Tuning a minibinder for a YbjN domain-containing protein

The target is a YbjN domain-containing protein from a Chloroflexota bacterium.

Target sequence: MSKLDPFLEHLRFLGYEVQPDEQYVRAYHPTRWNLLVREFRGGVLFTTFLGGSAYAKQHPEAYLALINALNRGATVARFYADKDNDLVMEAYWPGPYDRESFAQFMDLWDEDTREHLVQQRDAPRFFE

Starting binder sequence: DEELEREFREVRRELREAVREYGEELLERARESDDEREAERFRDAFNLLLLALANHNYWADKPGDPEPLIRIGRAAIEYYREAAGQ

Here is the predicted structure of the unmutated complex.
């Protein structure tokens, strides 16, 4: 709870609505990806899920190639398909909160997950 | 409230249909545009639809007021329609 507080306050400053849940904190925003936020291994883990489509299930090699491209281009985020073929977009913050560093982290996260996704020609086919 | 729940499901359906039926067109228009502001509007339209749908999918079964999610979804649909000239 207290370790997350400054991160959550920064997210609120960015316009997120923050709601506690049993295992994590849920944060949503009208123009940014939603976030699940939790303490993890002494740091903070940020996670977003994006639904995999039927096309993603039918074309697993193409889906993995898209995921690989996202990983190659990413600075702070990582990407993988879970057991339900949903895309997991995730980043880990290992240290204590710092306002300027976290602001830069959020900018890079948005670039990795939002801007890079639309640069992939087949992105609309794989997600729903 | 059952009326709000029905509206939530309707917005979610509209978001899913828009992504499925028009997602490729939006990104194709972005790639074809020679005006960067127009291209960014098409990319934003796709991203906002997908963001809103993701919010609806992963929050749909949680307790709470669905009205903010309905507003977010309606805004994404409106933005998409304006960007696409519909």
């Amino acid at each position: 709870m207290s370790k997350l507080d400054p991160f959550l306050e920064h997210l609120r400053f960015l316009g997120y609505e923050v709601q506690p849940d049993e295992q994590y904190v849920r944060a949503y925003h009208p123009t940014r990806w939603n976030l699940l936020v939790r303490e993890f291994r002494g740091g903070v883990l940020f996670t977003t899920f994006l639904g995999g489509s039927a096309y993603a299930k039918q074309h697993p090699e193409a889906y993995l190639a898209l995921i690989n491209a996202l990983n190659r281009g990413a600075t702070v985020a990582r990407f993988y398909a879970d057991k339900d073929n949903d895309l997991v977009m995730e980043a880990y913050w290992p240290g204590p909160y710092d306002r300027e560093s976290f602001a830069q982290f959020m900018d890079l996260w948005d670039e990795d997950t939002r801007e890079h996704l639309v640069q992939q020609r087949d992105a609309p086919r794989f997600f729903e | 409230d059952e009326e709000l729940e029905r509206e939530f499901r309707e917005v979610r359906r509209e978001l899913r249909e828009a992504v499925r039926e028009y997602g490729e067109e939006l990104l194709e228009r972005a790639r074809e545009s020679d005006d960067e502001r127009e291209a960014e509007r098409f990319r934003d339209a796709f991203n906002l639809l997908l963001l809103a749908l993701a919010n609806h999918n992963y929050w749909a079964d949680k307790p709470g007021d669905p009205e903010p999610l309905i507003r977010i979804g309606r805004a994404a649909i409106e933005y998409y329609r304006e960007a696409a000239g519909q």

Every structure and outcome here comes from computation, not from measured binding.

In the binder's second helix, Tyr58 rests against target Phe49 and hydrogen-bonds to target Asp86. Is Tyr58 to Phe likely to strengthen binding?

Prediction: Yes, likely, and this becomes the working design. Phe58 loses the hydrogen bond and only grazes target Arg26, Tyr28, Asn34 and Leu36, so the contacts do not explain the gain.

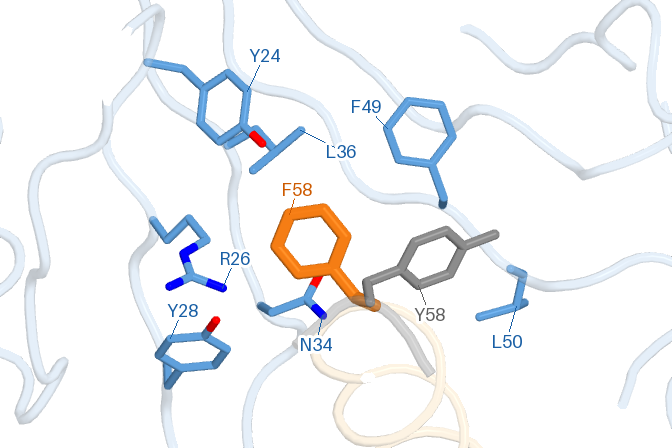
Tyr58 to Phe near target Leu36 and Phe49, with the old side chain gray, the new one orange and target residues blue. Only one of the repeated predictions is pictured each time, with dashes for its possible hydrogen bonds; the text goes by what most predictions agree on, which may be fewer bonds.

Binder Glu24, in the first helix, lies against target Pro124 and forms a salt bridge with target Arg125. Could you say whether Glu24 to Arg is likely to hurt the interaction?

Prediction: Yes, it likely does, so Glu24 stays. Arg24 reaches the same residues but places a positive charge beside Arg125, probably turning attraction into repulsion.

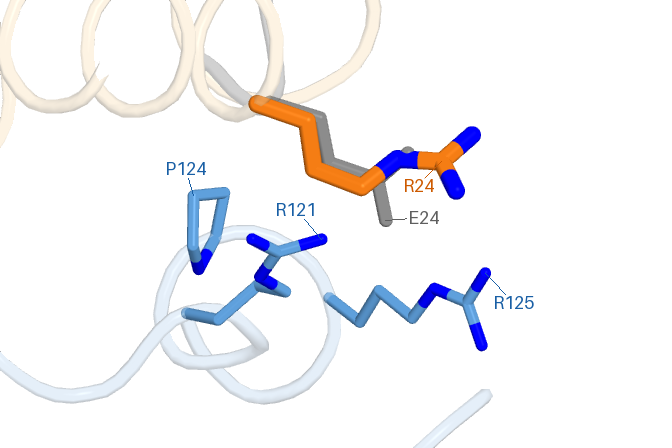
Glu24 to Arg beside target Pro124 and Arg125.

Would Glu24 to Leu, at that same spot against target Pro124 and Arg125, make this a weaker binder?

Prediction: Not weaker; stronger, in fact, and Leu24 joins the working design. Leucine keeps both contacts without the salt bridge. Covering the proline ring and the arginine's hydrocarbon stem seems to be worth more than pairing charges.

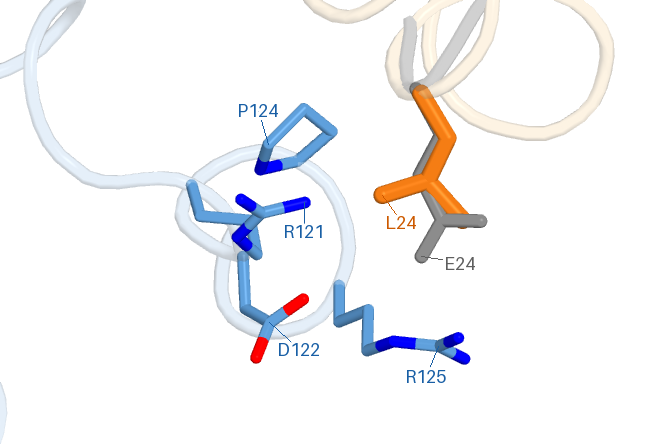
Glu24 to Leu beside target Pro124 and Arg125.

Also in the first helix, binder Glu28 has no steady partner, while Arg31 touches target Arg121 despite their like charges. Would you expect Glu28 to Met with Arg31 to Lys to destabilise the complex?

Prediction: Yes, severely, and both are dropped. The binder can no longer be placed reliably. Removing an acid while keeping a positive charge near Arg121 may be unfavorable, but neither mutation is isolated.

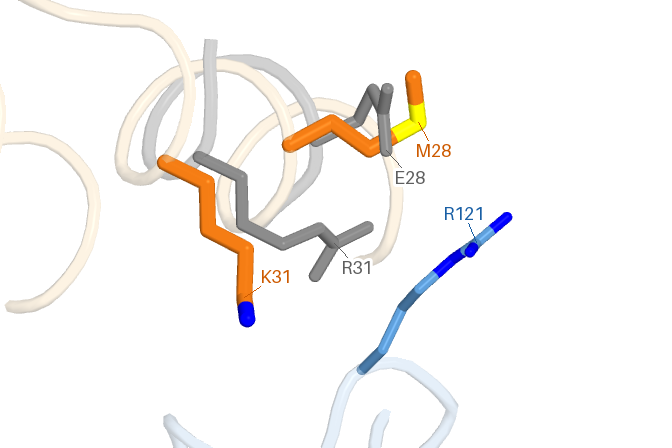
Glu28 to Met and Arg31 to Lys near target Arg121.

Binder Trp59, in the second helix, covers target Arg26, Ala27, Asn34 and Leu36. Does binding survive Trp59 to Gln intact?

Prediction: Yes, about unchanged, and the working design keeps Trp59. Gln59 hydrogen-bonds to target Arg26 and Tyr28, which may compensate for the lost ring.

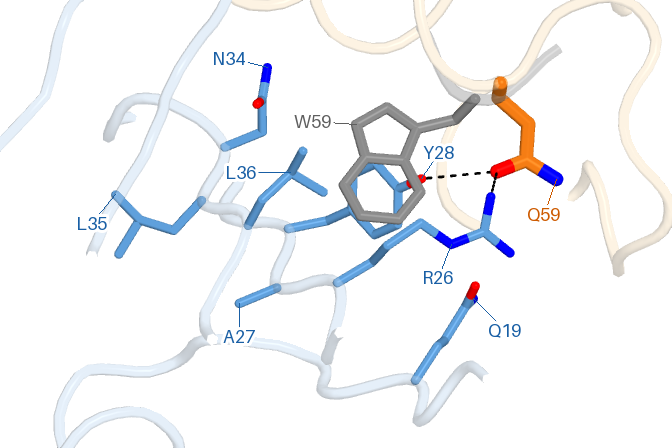
Trp59 to Gln near target Arg26, Tyr28 and Asn34.

Binder Val19, in the first helix, just brushes target Phe127. Is Val19 to Ile likely to strengthen binding?

Prediction: No, it is probably neutral, so Val19 remains. Ile19 meets target Pro124 and Phe127 only lightly, apparently too far out for an extra carbon to matter.

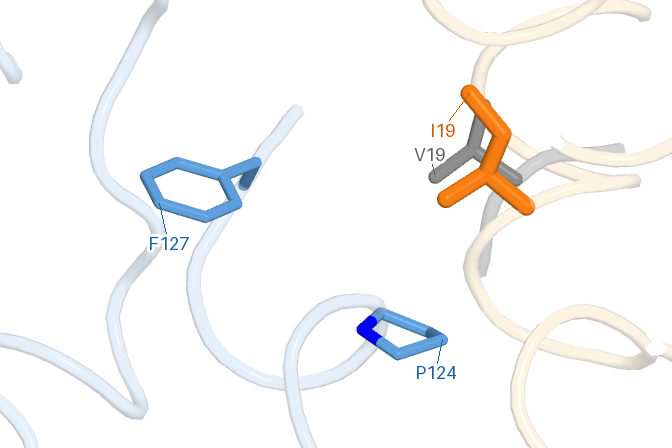
Val19 to Ile near target Pro124 and Phe127.

Binder Leu27, in the first helix, nestles against target Val118 and Pro124, and Ala54, in the second, meets target Trp33. Is Leu27 to Trp together with Ala54 to Val likely to hurt the interaction?

Prediction: Yes, badly, and neither is kept. No dependable binding arrangement emerges. Both mutations add bulk where the proteins already touch, so either could cause crowding.

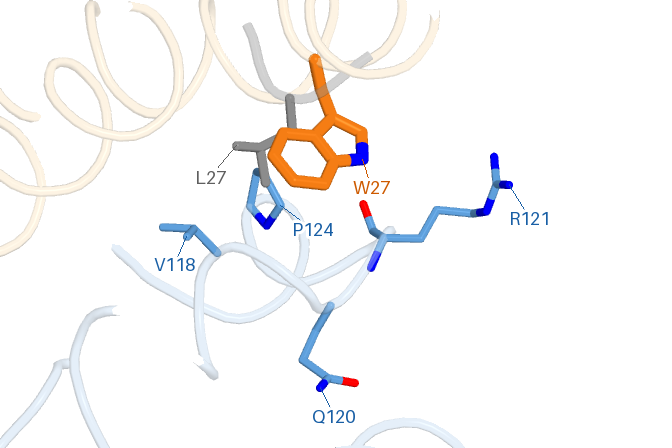
Leu27 to Trp, overlaid on the earlier design's pose, near target Val118, Arg121 and Pro124.

Binder Leu24 contacts target Pro124 and Arg125, and Arg31 still sits by target Arg121. Might Leu24 to Met plus Arg31 to Gln make a weaker binder?

Prediction: Not weaker, just equivalent, so the working design stands. Met24 keeps leucine's partners and adds target Asp122, while Gln31 touches Arg121 without the like charge. Both substitutions may be tolerated, or their effects may cancel.

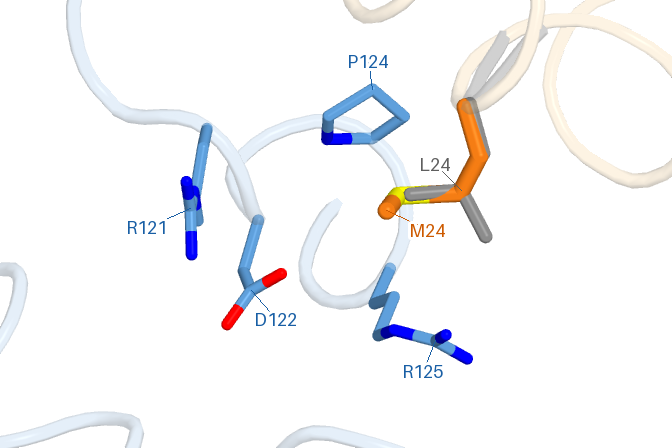
Leu24 to Met among target Asp122, Pro124 and Arg125.

Midway along the second helix, binder Leu50 touches the target's Trp33, Leu50 and Phe127, and binder Leu51 lines the target loop of Thr31, Arg32 and Trp33. Would you expect Leu50 to Ser with Leu51 to Val to destabilise the complex?

Prediction: Yes, greatly, and the pair is discarded. The model finds no convincing placement. Shrinking both side chains, and making one polar, probably strips away central hydrophobic contact.

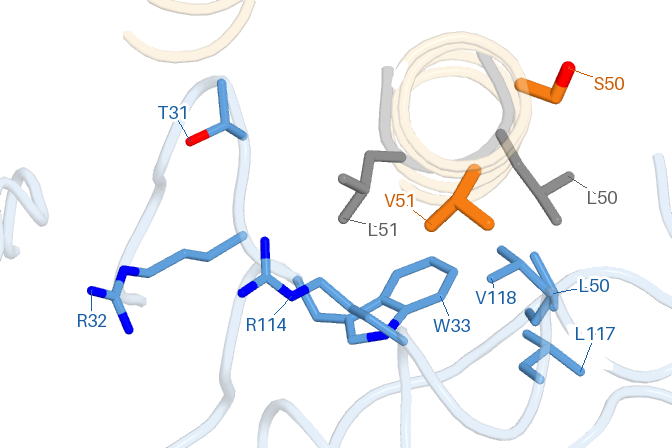
Leu50 to Ser and Leu51 to Val near target Thr31, Trp33 and Leu50.

Binder Leu50 occupies that same hydrophobic patch, while Lys62, in a binder loop, leans on target Arg26. Does binding survive Leu50 to Val and Lys62 to Gln intact?

Prediction: No, it weakens sharply, and both are set aside. Gln62 gains a hydrogen bond to Arg26. Val50 still meets the target's Trp33 and Leu50 but falls short of Phe127, which makes it the likelier cause, though it is not tested alone.

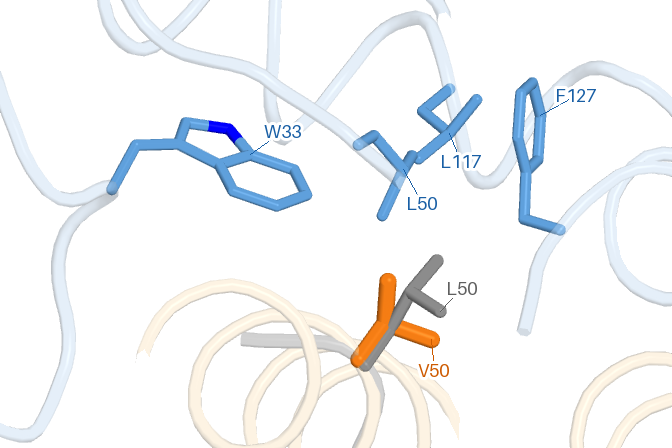
Leu50 to Val among target Trp33, Leu50 and Phe127.

Binder Arg31 faces target Arg121, and Leu51 runs along target Thr31, Arg32 and Trp33. Is Arg31 to Ala combined with Leu51 to Ile likely to strengthen binding?

Prediction: Yes, likely, and both enter the working design. Ala31 touches Arg121 without repelling it, and binder Leu27 now reaches Arg121 too. Ile51 keeps the loop contacts and adds target Arg114. Charge relief, a closer fit or both could be responsible.

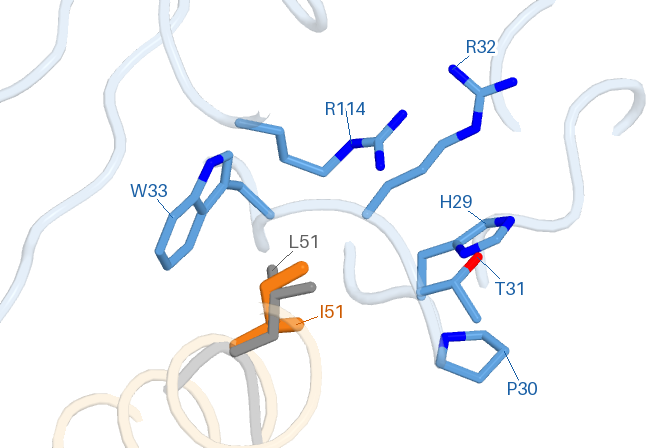
Leu51 to Ile beside target Thr31, Arg32, Trp33 and Arg114.

Binder Glu28 now skims target Arg121, and Trp59 rests on target Arg26 and Asn34. Can you tell whether Glu28 to Asp with Trp59 to Gln is likely to hurt the interaction?

Prediction: Yes, it likely hurts, so neither is adopted. Asp28 forms a salt bridge with Arg121, but Gln59 merely grazes target Tyr28, and binder Ile72 loses that tyrosine. Gln59 was neutral earlier but lacks its hydrogen bonds here, so Asp28 cannot simply take the blame.

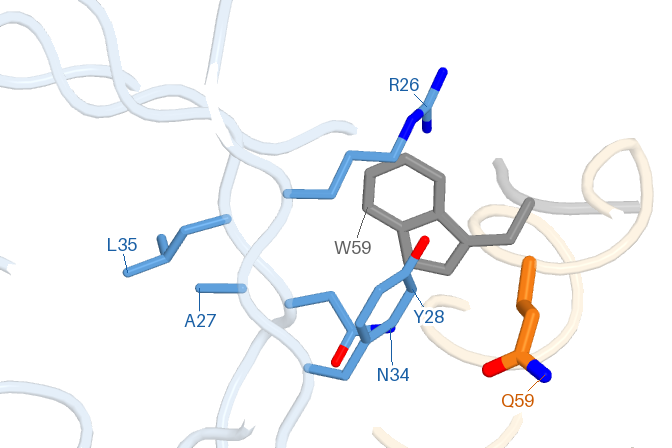
Trp59 to Gln near target Arg26, Tyr28 and Asn34.

In the second helix, binder Phe46 lies over target Val118 and Pro124, and Asn55 hydrogen-bonds to target Asn34. Would Phe46 to Ile plus Asn55 to Met make this a weaker binder?

Prediction: Yes, much weaker, and the working design is unchanged. Ile46 touches Val118 but misses Pro124, while Met55 contacts target Tyr28, His29 and Asn34 without the hydrogen bond. Binder Leu50 also loses the target's Trp33 and Leu50, suggesting that the pair unsettles the hydrophobic center.

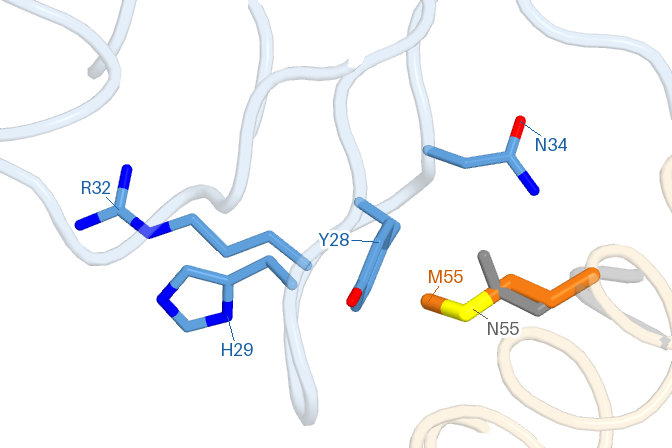
Asn55 to Met near target Tyr28, His29 and Asn34.

Binder Ala31 abuts target Arg121, and binder Leu50 sits among the target's Trp33, Leu50 and Phe127. Would you expect Ala31 to Val with Leu50 to Gln to destabilise the complex?

Prediction: Yes, severely, and both are left behind. The binder has no reliable modelled position. A polar amide probably suits this hydrophobic patch poorly, though valine, which helices favor less than alanine, may contribute.

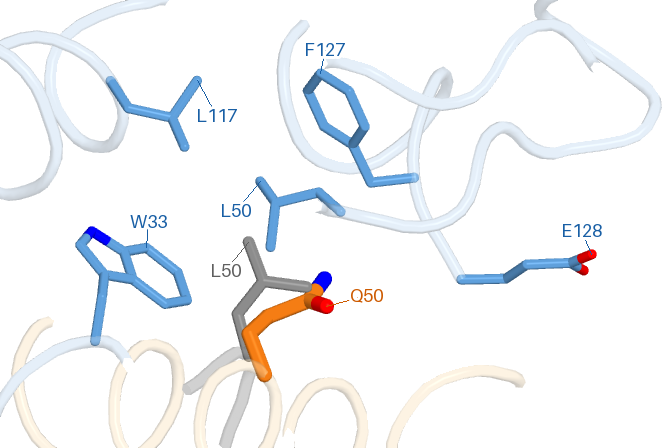
Leu50 to Gln among target Trp33, Leu50 and Phe127.

Binder Leu24 covers target Pro124 and Arg125, while Asn55 pairs with target Asn34. Does binding survive Leu24 to Asn and Asn55 to Glu intact?

Prediction: No, it weakens, so neither carries forward. Asn24 keeps Pro124 but loses Arg125, and Glu55 trades the Asn34 hydrogen bond for one to the backbone of target His29. Reduced hydrophobic cover at position 24 would fit the earlier results, but either mutation could matter.

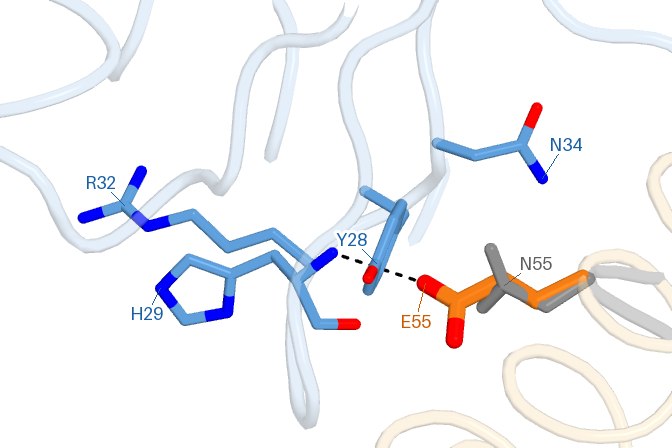
Asn55 to Glu near target Tyr28, His29 and Asn34.

Binder Phe46 spans target Val118 and Pro124. Is Phe46 to Glu, on its own, likely to strengthen binding?

Prediction: No, it probably weakens it greatly, and Phe46 stays. Glu46 finds no steady partner, and binder Leu50 again loses the target's Trp33 and Leu50. The ring appears both to cover a nonpolar surface and to help seat its neighbor.

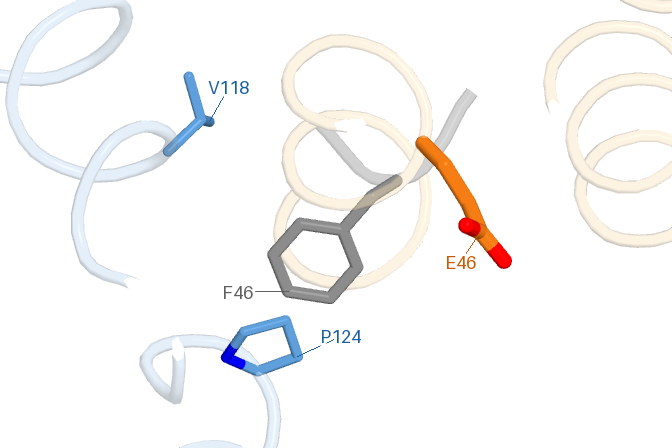
Phe46 to Glu beside target Val118 and Pro124.

Binder Ala52, in the second helix, has no lasting contact with the target. Is Ala52 to Val likely to hurt the interaction?

Prediction: Yes, badly, so Ala52 is retained. Val52 brushes target Pro30, and binder Asn55 gains hydrogen bonds to the target backbone, but Pro68 and Ile72 in the binder's third helix lose target Tyr28. The branched side chain may nudge that helix out of place.

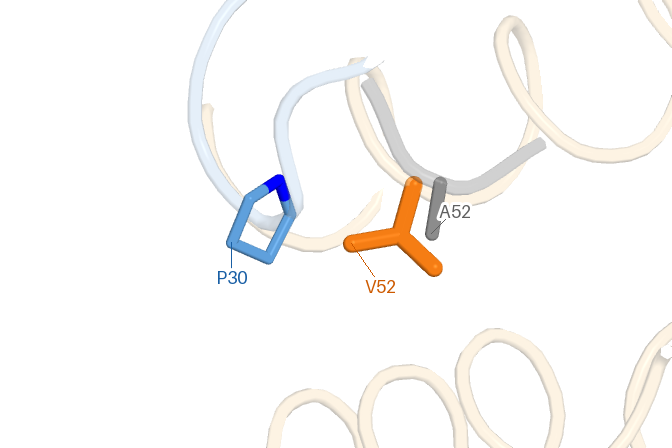
Ala52 to Val near target Pro30.

The best design overall carries Glu24 to Leu, Arg31 to Ala, Leu51 to Ile and Tyr58 to Phe. It is predicted to bind far better than the start, with a confidently modelled interface.

Final binder sequence: DEELEREFREVRRELREAVREYGLELLERAAESDDEREAERFRDAFNLLLIALANHNFWADKPGDPEPLIRIGRAAIEYYREAAGQ

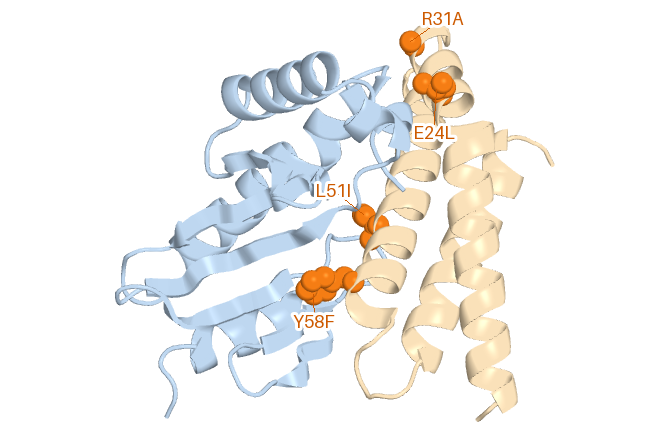
The final complex, with the target pale blue, the binder pale orange and the side chains that differ from the start as orange spheres.

For this target, the predictions favor a hydrophobic center: binder Phe46 and Leu27 over target Val118 and Pro124, binder Leu50 against the target's Trp33, Leu50 and Phe127, and binder Ile51 along the target's Thr31 to Trp33 loop. Around it, they favor leucine at binder position 24 against target Pro124 and Arg125, and phenylalanine at 58 near target Leu36 and Phe49. Alanine at 31, facing target Arg121, is favored in combination with Ile51. Binder Asn55 retains its hydrogen bond to target Asn34, and Pro68 and Ile72 rest on target Tyr28.

The predictions argue against positive charge facing target Arg125, smaller or polar side chains at binder positions 46 and 50, and added bulk at 52. Enlarging binder positions 27 and 54 also fares poorly, though that evidence, like the evidence at 50, comes from paired mutations. A new salt bridge or hydrogen bond does not appear to make up for lost hydrophobic fit.